Designing a minibinder against a START-like domain-containing protein

The target is a START-like domain-containing protein from Prevotellaceae.

Target sequence: MEKNKVNIEHELRSKSAGFIWSMLSTPEGLAKWLSDEVRLNGDLFTFTWGNVWSDHEIRTSAVIDKKKFDYIRFRWCGEEYKDTYWELKMNKSDVTGDFVLMITDFAPEGEKDTVVDIWQANLSALRRATGL

Starting minibinder: MLEELKAIFAGFKPVERGRAFREYRPALERLTVAELDELVRAIIRRGRFHRGSEFLREYRRVRAEIRAR

Co-folded model of the target and the binder:
């Protein structure tokens, strides 16, 4: 079941596991780079792009699994396919000691390049906002 | 035409681009699929999107219309 799976790797510029984990797993952290506002209620993250007084989008994603300092896995609410998800994983290199952000996502047929481009733009925002 | 559309879309905020896609649909439908894809790649590089973004739904609609010709 690896059809339409997308994997992206991004070298991180921090040795702080705590800082990195907070940027991947908390509403405050994700709001610095992934969307304009993030709220968490139970296991439901609600992301807002834009602001409610003008054009905006709101999407909710459920945390379906997580392990502190390792990964957090989400599923967008309203997804038809129960075996799709998106995941942010931090991994420390045994060779360099540097952390790598490993992203897993799923793309509709023929849209892998688009999903990669989306994540690359999001990662540029991460670098600008946090230095990571 | 493509360069003009790139300039026009650069003037919209990322969340506005779905609405802008609807507004400029007649011009977008005159592009080839390759030109449309190039425009969309440029738009994505300058925004924060997710794979369910309204913009991407509009992109799929226009793309399908062009291919149906």

Every structure and binding change here comes from computational prediction, and none is measured in the lab.

Q: Is V15G predicted to make the starting minibinder a weaker binder of the target?

A: Yes, weaker. Val15, in the binder's second helix, rests against the target's Trp49, Gly50 and Asp55. With glycine there, the complex cannot be modelled reliably. Glycine has no side chain and tends to loosen helices, and either could explain the loss. The starting design remains the parent sequence, on which the next candidate is built.

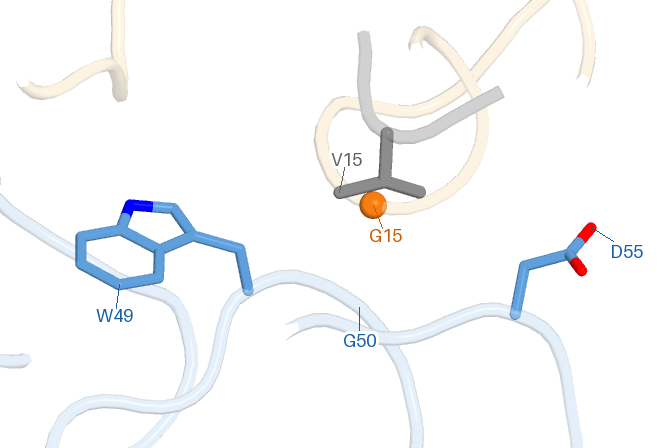
V15G near the target's Trp49, Gly50 and Asp55, with the old side chain in gray, the new residue in orange and target residues in blue. These views use one predicted model apiece and draw its polar contacts as dashes; the text goes by what most predictions agree on, which may be fewer bonds.

Q: Would F49Y be a gain or a loss for predicted binding?

A: A gain. Phe49, in the loop between the binder's third and fourth helices, lies against the target's Ile118. Tyrosine keeps that contact and adds a backbone hydrogen bond to the target's Asn122, while binder Val15 reaches target His56. The hydroxyl may help indirectly, by changing how the loop sits. F49Y joins the parent sequence.

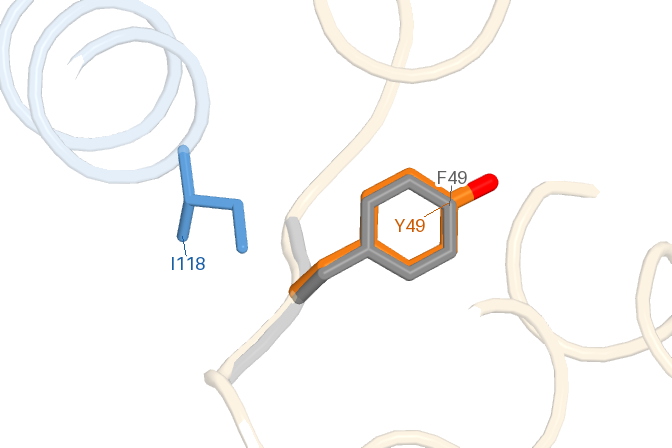
F49Y beside the target's Ile118.

Q: Should R51F be considered a predicted gain-of-binding variant?

A: No, it is expected to lose binding. From the same loop, Arg51 forms salt bridges with the target's Glu79 and Asp105 and a hydrogen bond to the backbone of its Phe106. Phenylalanine instead leans on the target's Pro108, Glu111, Val115 and Ile118, and binder Leu56 meets target Thr114. The new packing apparently cannot replace a positive charge at this acidic site. Arg51 stays.

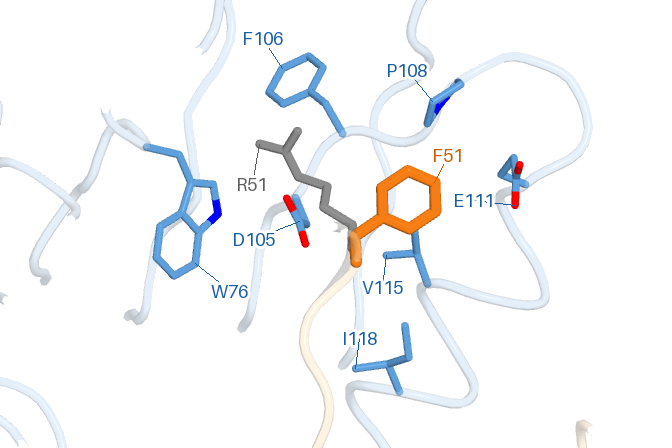
R51F with target residues including Asp105, Phe106, Pro108 and Ile118.

Q: Up, down or flat: how does H50E affect predicted binding?

A: Down. His50, in the binder's loop, sits against the target's Trp49 and Arg59 and hydrogen-bonds to that arginine. Glutamate keeps both neighbours, reaches target Trp76 and forms a salt bridge with Arg59, while binder Arg48 leaves target Ala125. Shielding a charge from water among tryptophans may cost more than the salt bridge repays. His50 is kept.

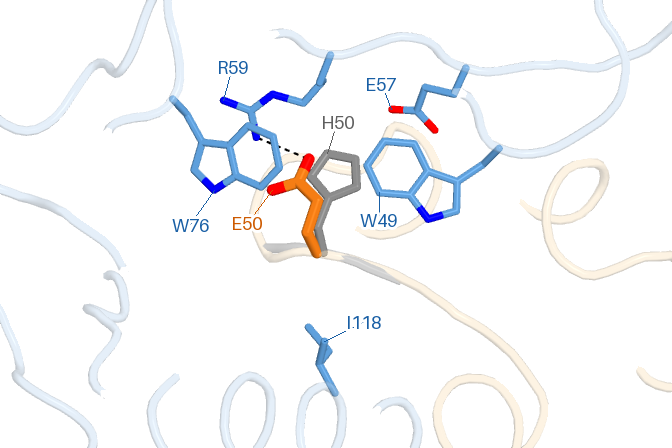
H50E with target residues including Trp49, Arg59 and Trp76.

Q: Does G47N make this a weaker binder in the prediction?

A: Yes, far weaker. Gly47, in the binder's loop, only grazes the target's Ala121, and the asparagine candidate has no dependable bound structure. So faint a contact does not explain the loss. Glycine allows backbone angles that are harder for other residues, and the loop may need that freedom or simply lack room. The mutation is dropped.

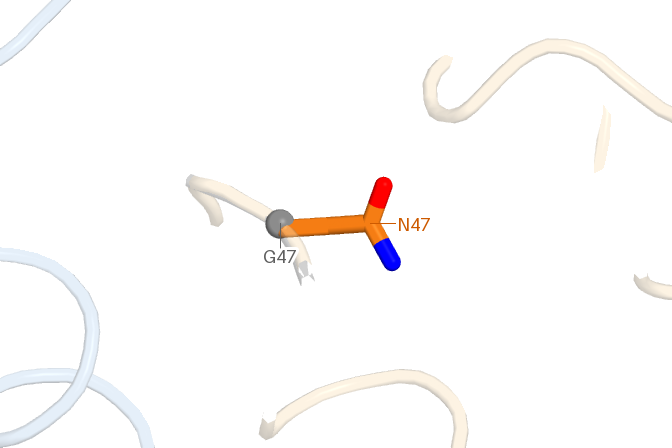
G47N, with no target residue close enough to be drawn.

Q: Would S53R be a gain or a loss for modelled binding?

A: A loss, and a large one. The binder's loop residue Ser53 just brushes the target's Glu57. Arginine might seem a natural partner for that acid, yet the binder can no longer be placed with confidence. Its bulk, or repulsion from the target's nearby Arg59, could be responsible. Ser53 stays.

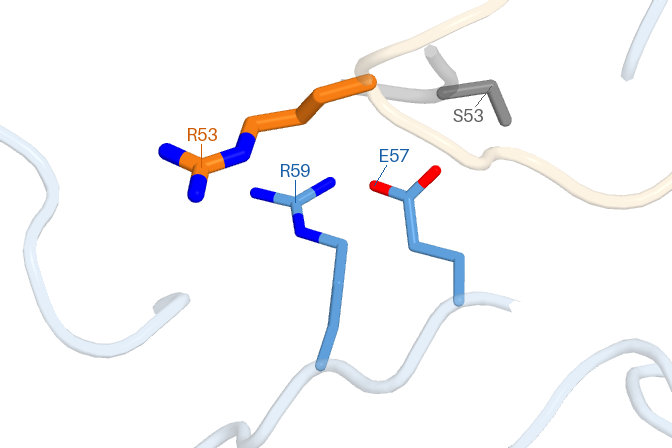
S53R near the target's Glu57 and Arg59.

Q: Should we expect V15Y to be a gain-of-binding variant?

A: No, predicted binding is about the same. Tyrosine in the second helix retains valine's contacts with the target's Trp49, Gly50 and Asp55 but gives up His56. In the binder's loop, Arg48 gains a backbone hydrogen bond to target Trp49, His50 touches target Trp76, and Arg51 bonds to the backbone of target Tyr85, with no net benefit. Taken with V15G, this suggests that position 15 needs a side chain but tolerates different sizes. The parent sequence keeps valine.

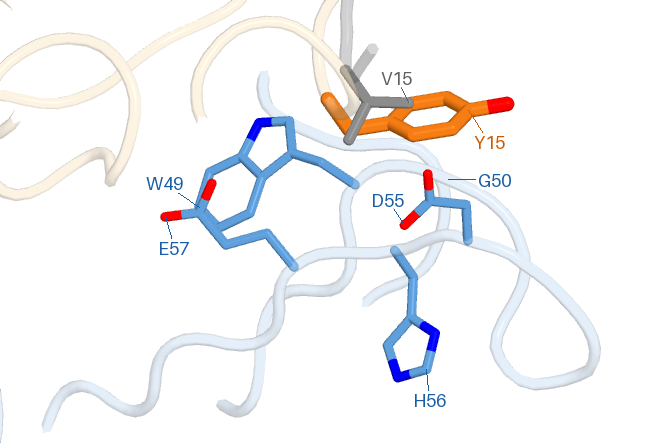
V15Y with the target's Trp49, Gly50, Asp55, His56 and Glu57.

Q: Does S53N leave computed binding up, down or flat?

A: Down. Where the loop's serine hardly reaches the target's Glu57, asparagine presses against it and forms a hydrogen bond. Elsewhere, binder His50 trades its packing against target Arg59 for packing and a hydrogen bond with target Trp76, and binder Val15 loses target His56. Since arginine also fares poorly here, a larger side chain may displace the loop, even when it makes a good contact itself. Serine is retained.

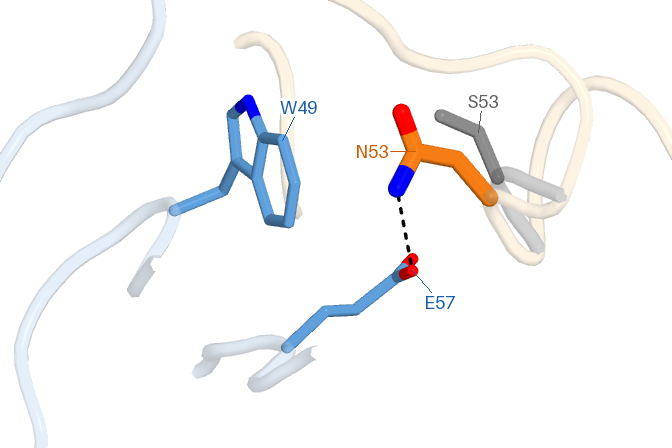
S53N with the target's Trp49 and Glu57.

Q: Is R48H expected to weaken binding to the target?

A: Yes, the prediction is weaker. Arg48, in the binder's loop, forms a salt bridge with the target's Asp36, hydrogen-bonds to the backbone of its Trp33 and Ser35, and lies against its Ser35 and Ala125. Histidine only skims the target's Trp33, Leu34, Ser35, Trp49 and Asn122. Shorter and mostly uncharged, it probably cannot sustain that polar network. Arg48 stays.

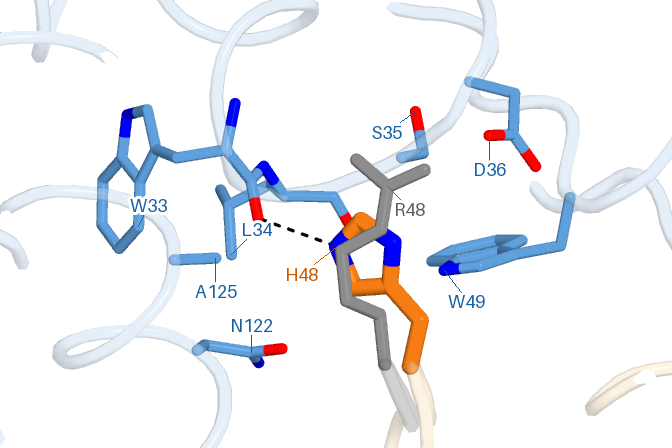
R48H with target residues including Trp33, Ser35, Asp36 and Ala125.

Q: Would R60E be a predicted gain or loss for binding?

A: A loss. Arg60, in the binder's fourth helix, lies along the target's Glu111 and forms a salt bridge with it. Glutamate puts negative charge beside negative charge. Binder Arg41 and Leu56 gain packing against target Asp117 and Thr114 respectively, but this seems too little to offset turning attraction into repulsion. The parent sequence is unchanged.

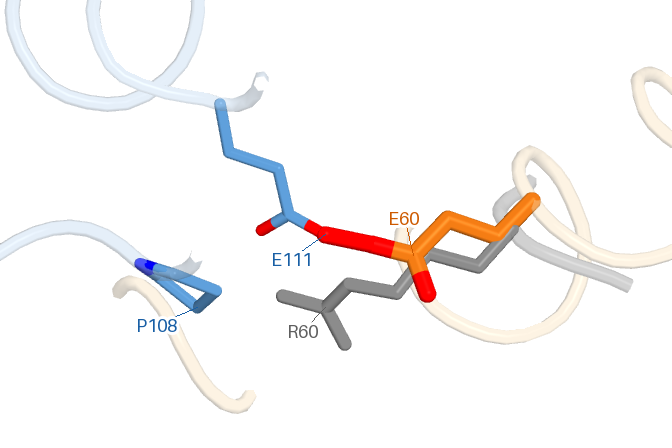
R60E near the target's Pro108 and Glu111.

Q: Should I44V count as a gain-of-binding variant in the prediction?

A: Yes, and the predicted gain is large. Ile44, in the binder's third helix, contacts Asp117 and Ile118 on a target helix. Valine, one carbon smaller, holds both and adds target Thr114. Binder Arg41 gains packing and a salt bridge with target Asp113, and binder Arg45 settles against target Asp117.

There are costs: binder Val15 leaves target His56, and binder His50 and Arg51 lose their hydrogen bonds to target Arg59 and the Phe106 backbone, respectively. A plausible reading is that the smaller side chain lets the helices fit together well enough to outweigh these. I44V joins F49Y in the parent sequence.

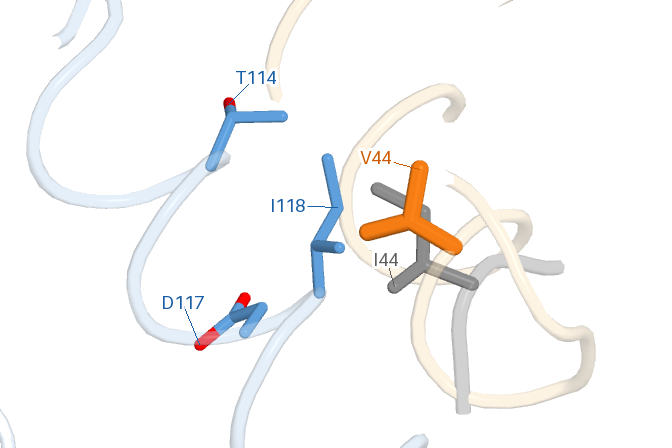
I44V with the target's Thr114, Asp117 and Ile118.

Q: Up, down or flat: what does H50R do to modelled binding?

A: Down, by a long way. In this parent sequence, the loop's His50 nestles against the target's Trp49, Arg59 and Trp76 and hydrogen-bonds to its Glu57. Arginine keeps the packing, loses that bond and brings positive charge next to Arg59. Binder Arg48 loses its bond to the target's Trp33 backbone, binder Arg63 its packing against target Glu111, and binder Arg51 swaps packing against target Phe106 for a bond to its backbone. Repulsion probably contributes, but glutamate also loses here, so the site seems to prefer a neutral ring to either charge. His50 stays.

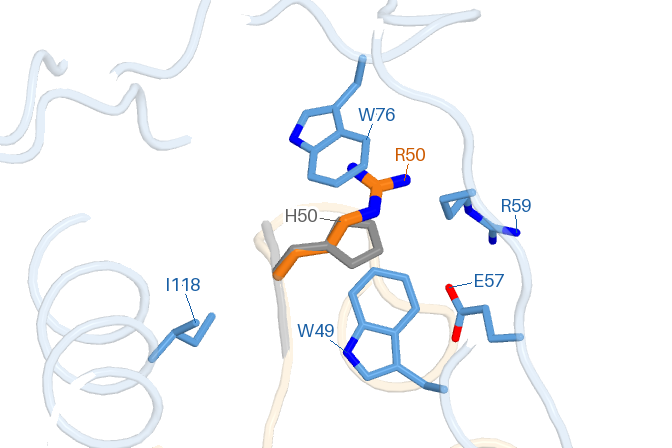
H50R with target residues including Trp49, Glu57, Arg59 and Trp76.

Q: Does F55L make the design a weaker binder, as computed?

A: No, a stronger one. Neither phenylalanine nor leucine at this position in the binder's fourth helix makes lasting contact with the target. Elsewhere, binder Val15 regains target His56, binder Arg41 meets target Thr114, and binder Arg51 recovers its bond to the target's Phe106 backbone. Binder Arg57 also moves clear of the like-charged target Arg59. The effect is presumably indirect, perhaps through the binder's own packing. F55L is carried forward.

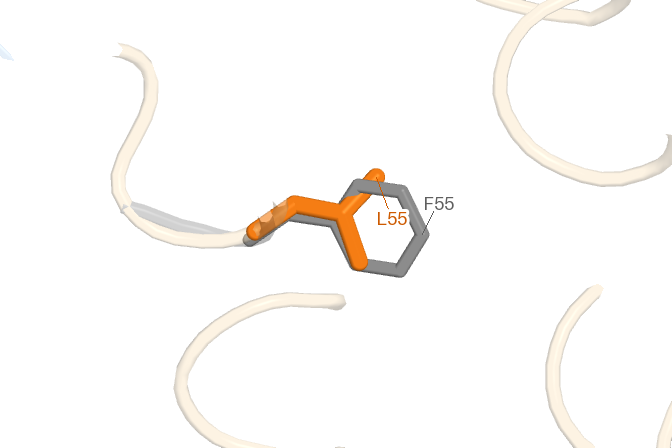
F55L, with no target residue near enough to be shown.

Q: Would G18A be a gain or a loss for expected binding?

A: Neither one. Position 18, in the binder's second helix, has no persistent target contact as glycine or alanine, although binder Val15 slips off target His56 in this candidate. Alanine generally suits helices better, but that brings no clear predicted benefit here. Gly18 stays.

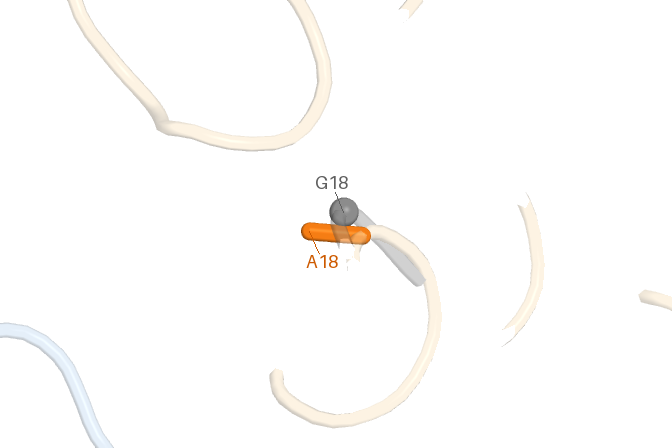
G18A, with no target residue within drawing range.

Q: Should Y59W be considered a computed gain-of-binding variant?

A: No, the predicted effect is neutral. Tyr59, in the binder's fourth helix, rests on the target's Glu111. Tryptophan's larger ring also reaches target Thr114, while binder Arg51 loses its bond to the target's Phe106 backbone. These changes may roughly cancel. The parent sequence keeps tyrosine.

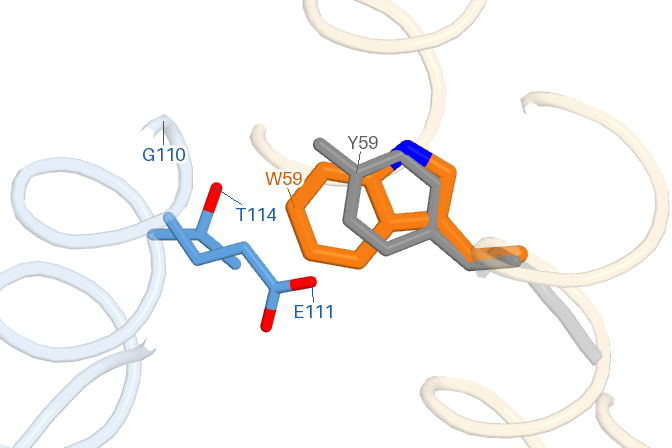
Y59W with the target's Gly110, Glu111 and Thr114.

Q: Is predicted binding up, down or flat with V44H?

A: Sharply down. Val44, in the binder's third helix, fits against the target's Thr114, Asp117 and Ile118, whereas histidine retains only Ile118. Binder Arg41 loses target Thr114, and binder Arg45 loses its packing and salt bridge with target Asp117. New contacts from binder His50 to target Glu57 and binder Leu56 to target Thr114 do not compensate. Valine leads both isoleucine and histidine, suggesting a tight space that suits a compact nonpolar side chain. Val44 stays.

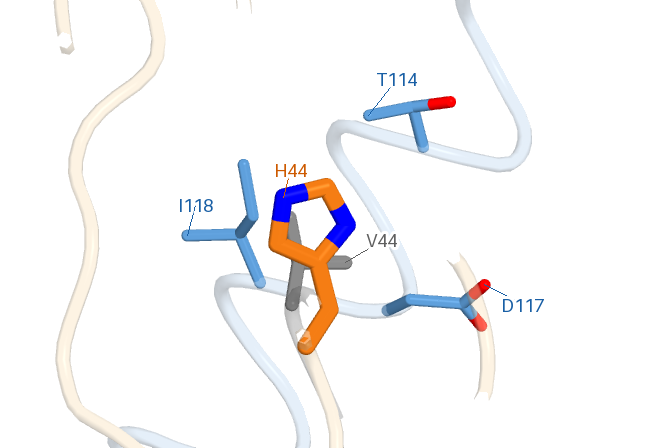
V44H with the target's Thr114, Asp117 and Ile118.

The best design overall carries I44V, F49Y and F55L. It is predicted to bind far better than the start, with a confidently modelled interface.

Final sequence: MLEELKAIFAGFKPVERGRAFREYRPALERLTVAELDELVRAIVRRGRYHRGSELLREYRRVRAEIRAR

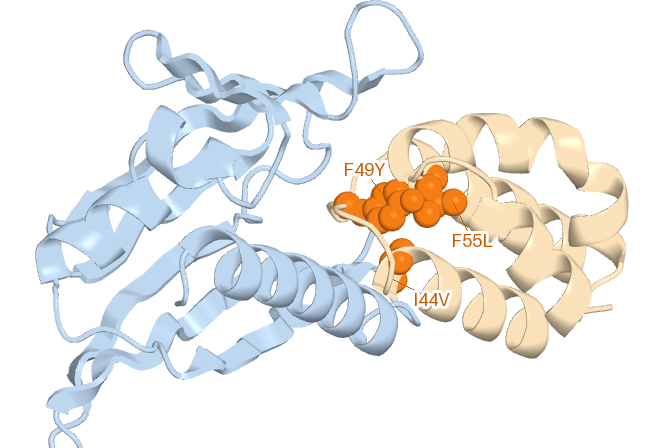
The whole final complex, with the target in pale blue, the binder in pale orange and side chains that differ from the start as orange spheres.

What, then, does this target want from a binder? The predictions favor arginines facing its acidic residues: binder Arg48 at target Asp36, Arg51 at target Glu79 and Asp105, and Arg60 at target Glu111. The replacement tried at each lowers predicted binding. Binder Arg19, Arg41, Arg45, Arg57 and Arg63 also form modelled salt bridges, though no mutation tests them.

Among those charges, the predictions favor a close fit. On the binder, that means compact valine at 44 against the target's Thr114, Asp117 and Ile118, tyrosine at 49 beside that same Ile118, and histidine at 50 against the target's Trp49, Arg59 and Trp76. Valine or tyrosine serves at binder position 15, tyrosine or tryptophan at 59, and leucine is preferred to phenylalanine at 55.

The predictions argue against enlarging the binder's Gly47 or Ser53, removing the side chain at 15, placing a polar ring at 44, charging position 50 or reversing the charge at 60. An added hydrogen bond or salt bridge can accompany weaker predicted binding, so judge each mutation by what happens across the whole interface.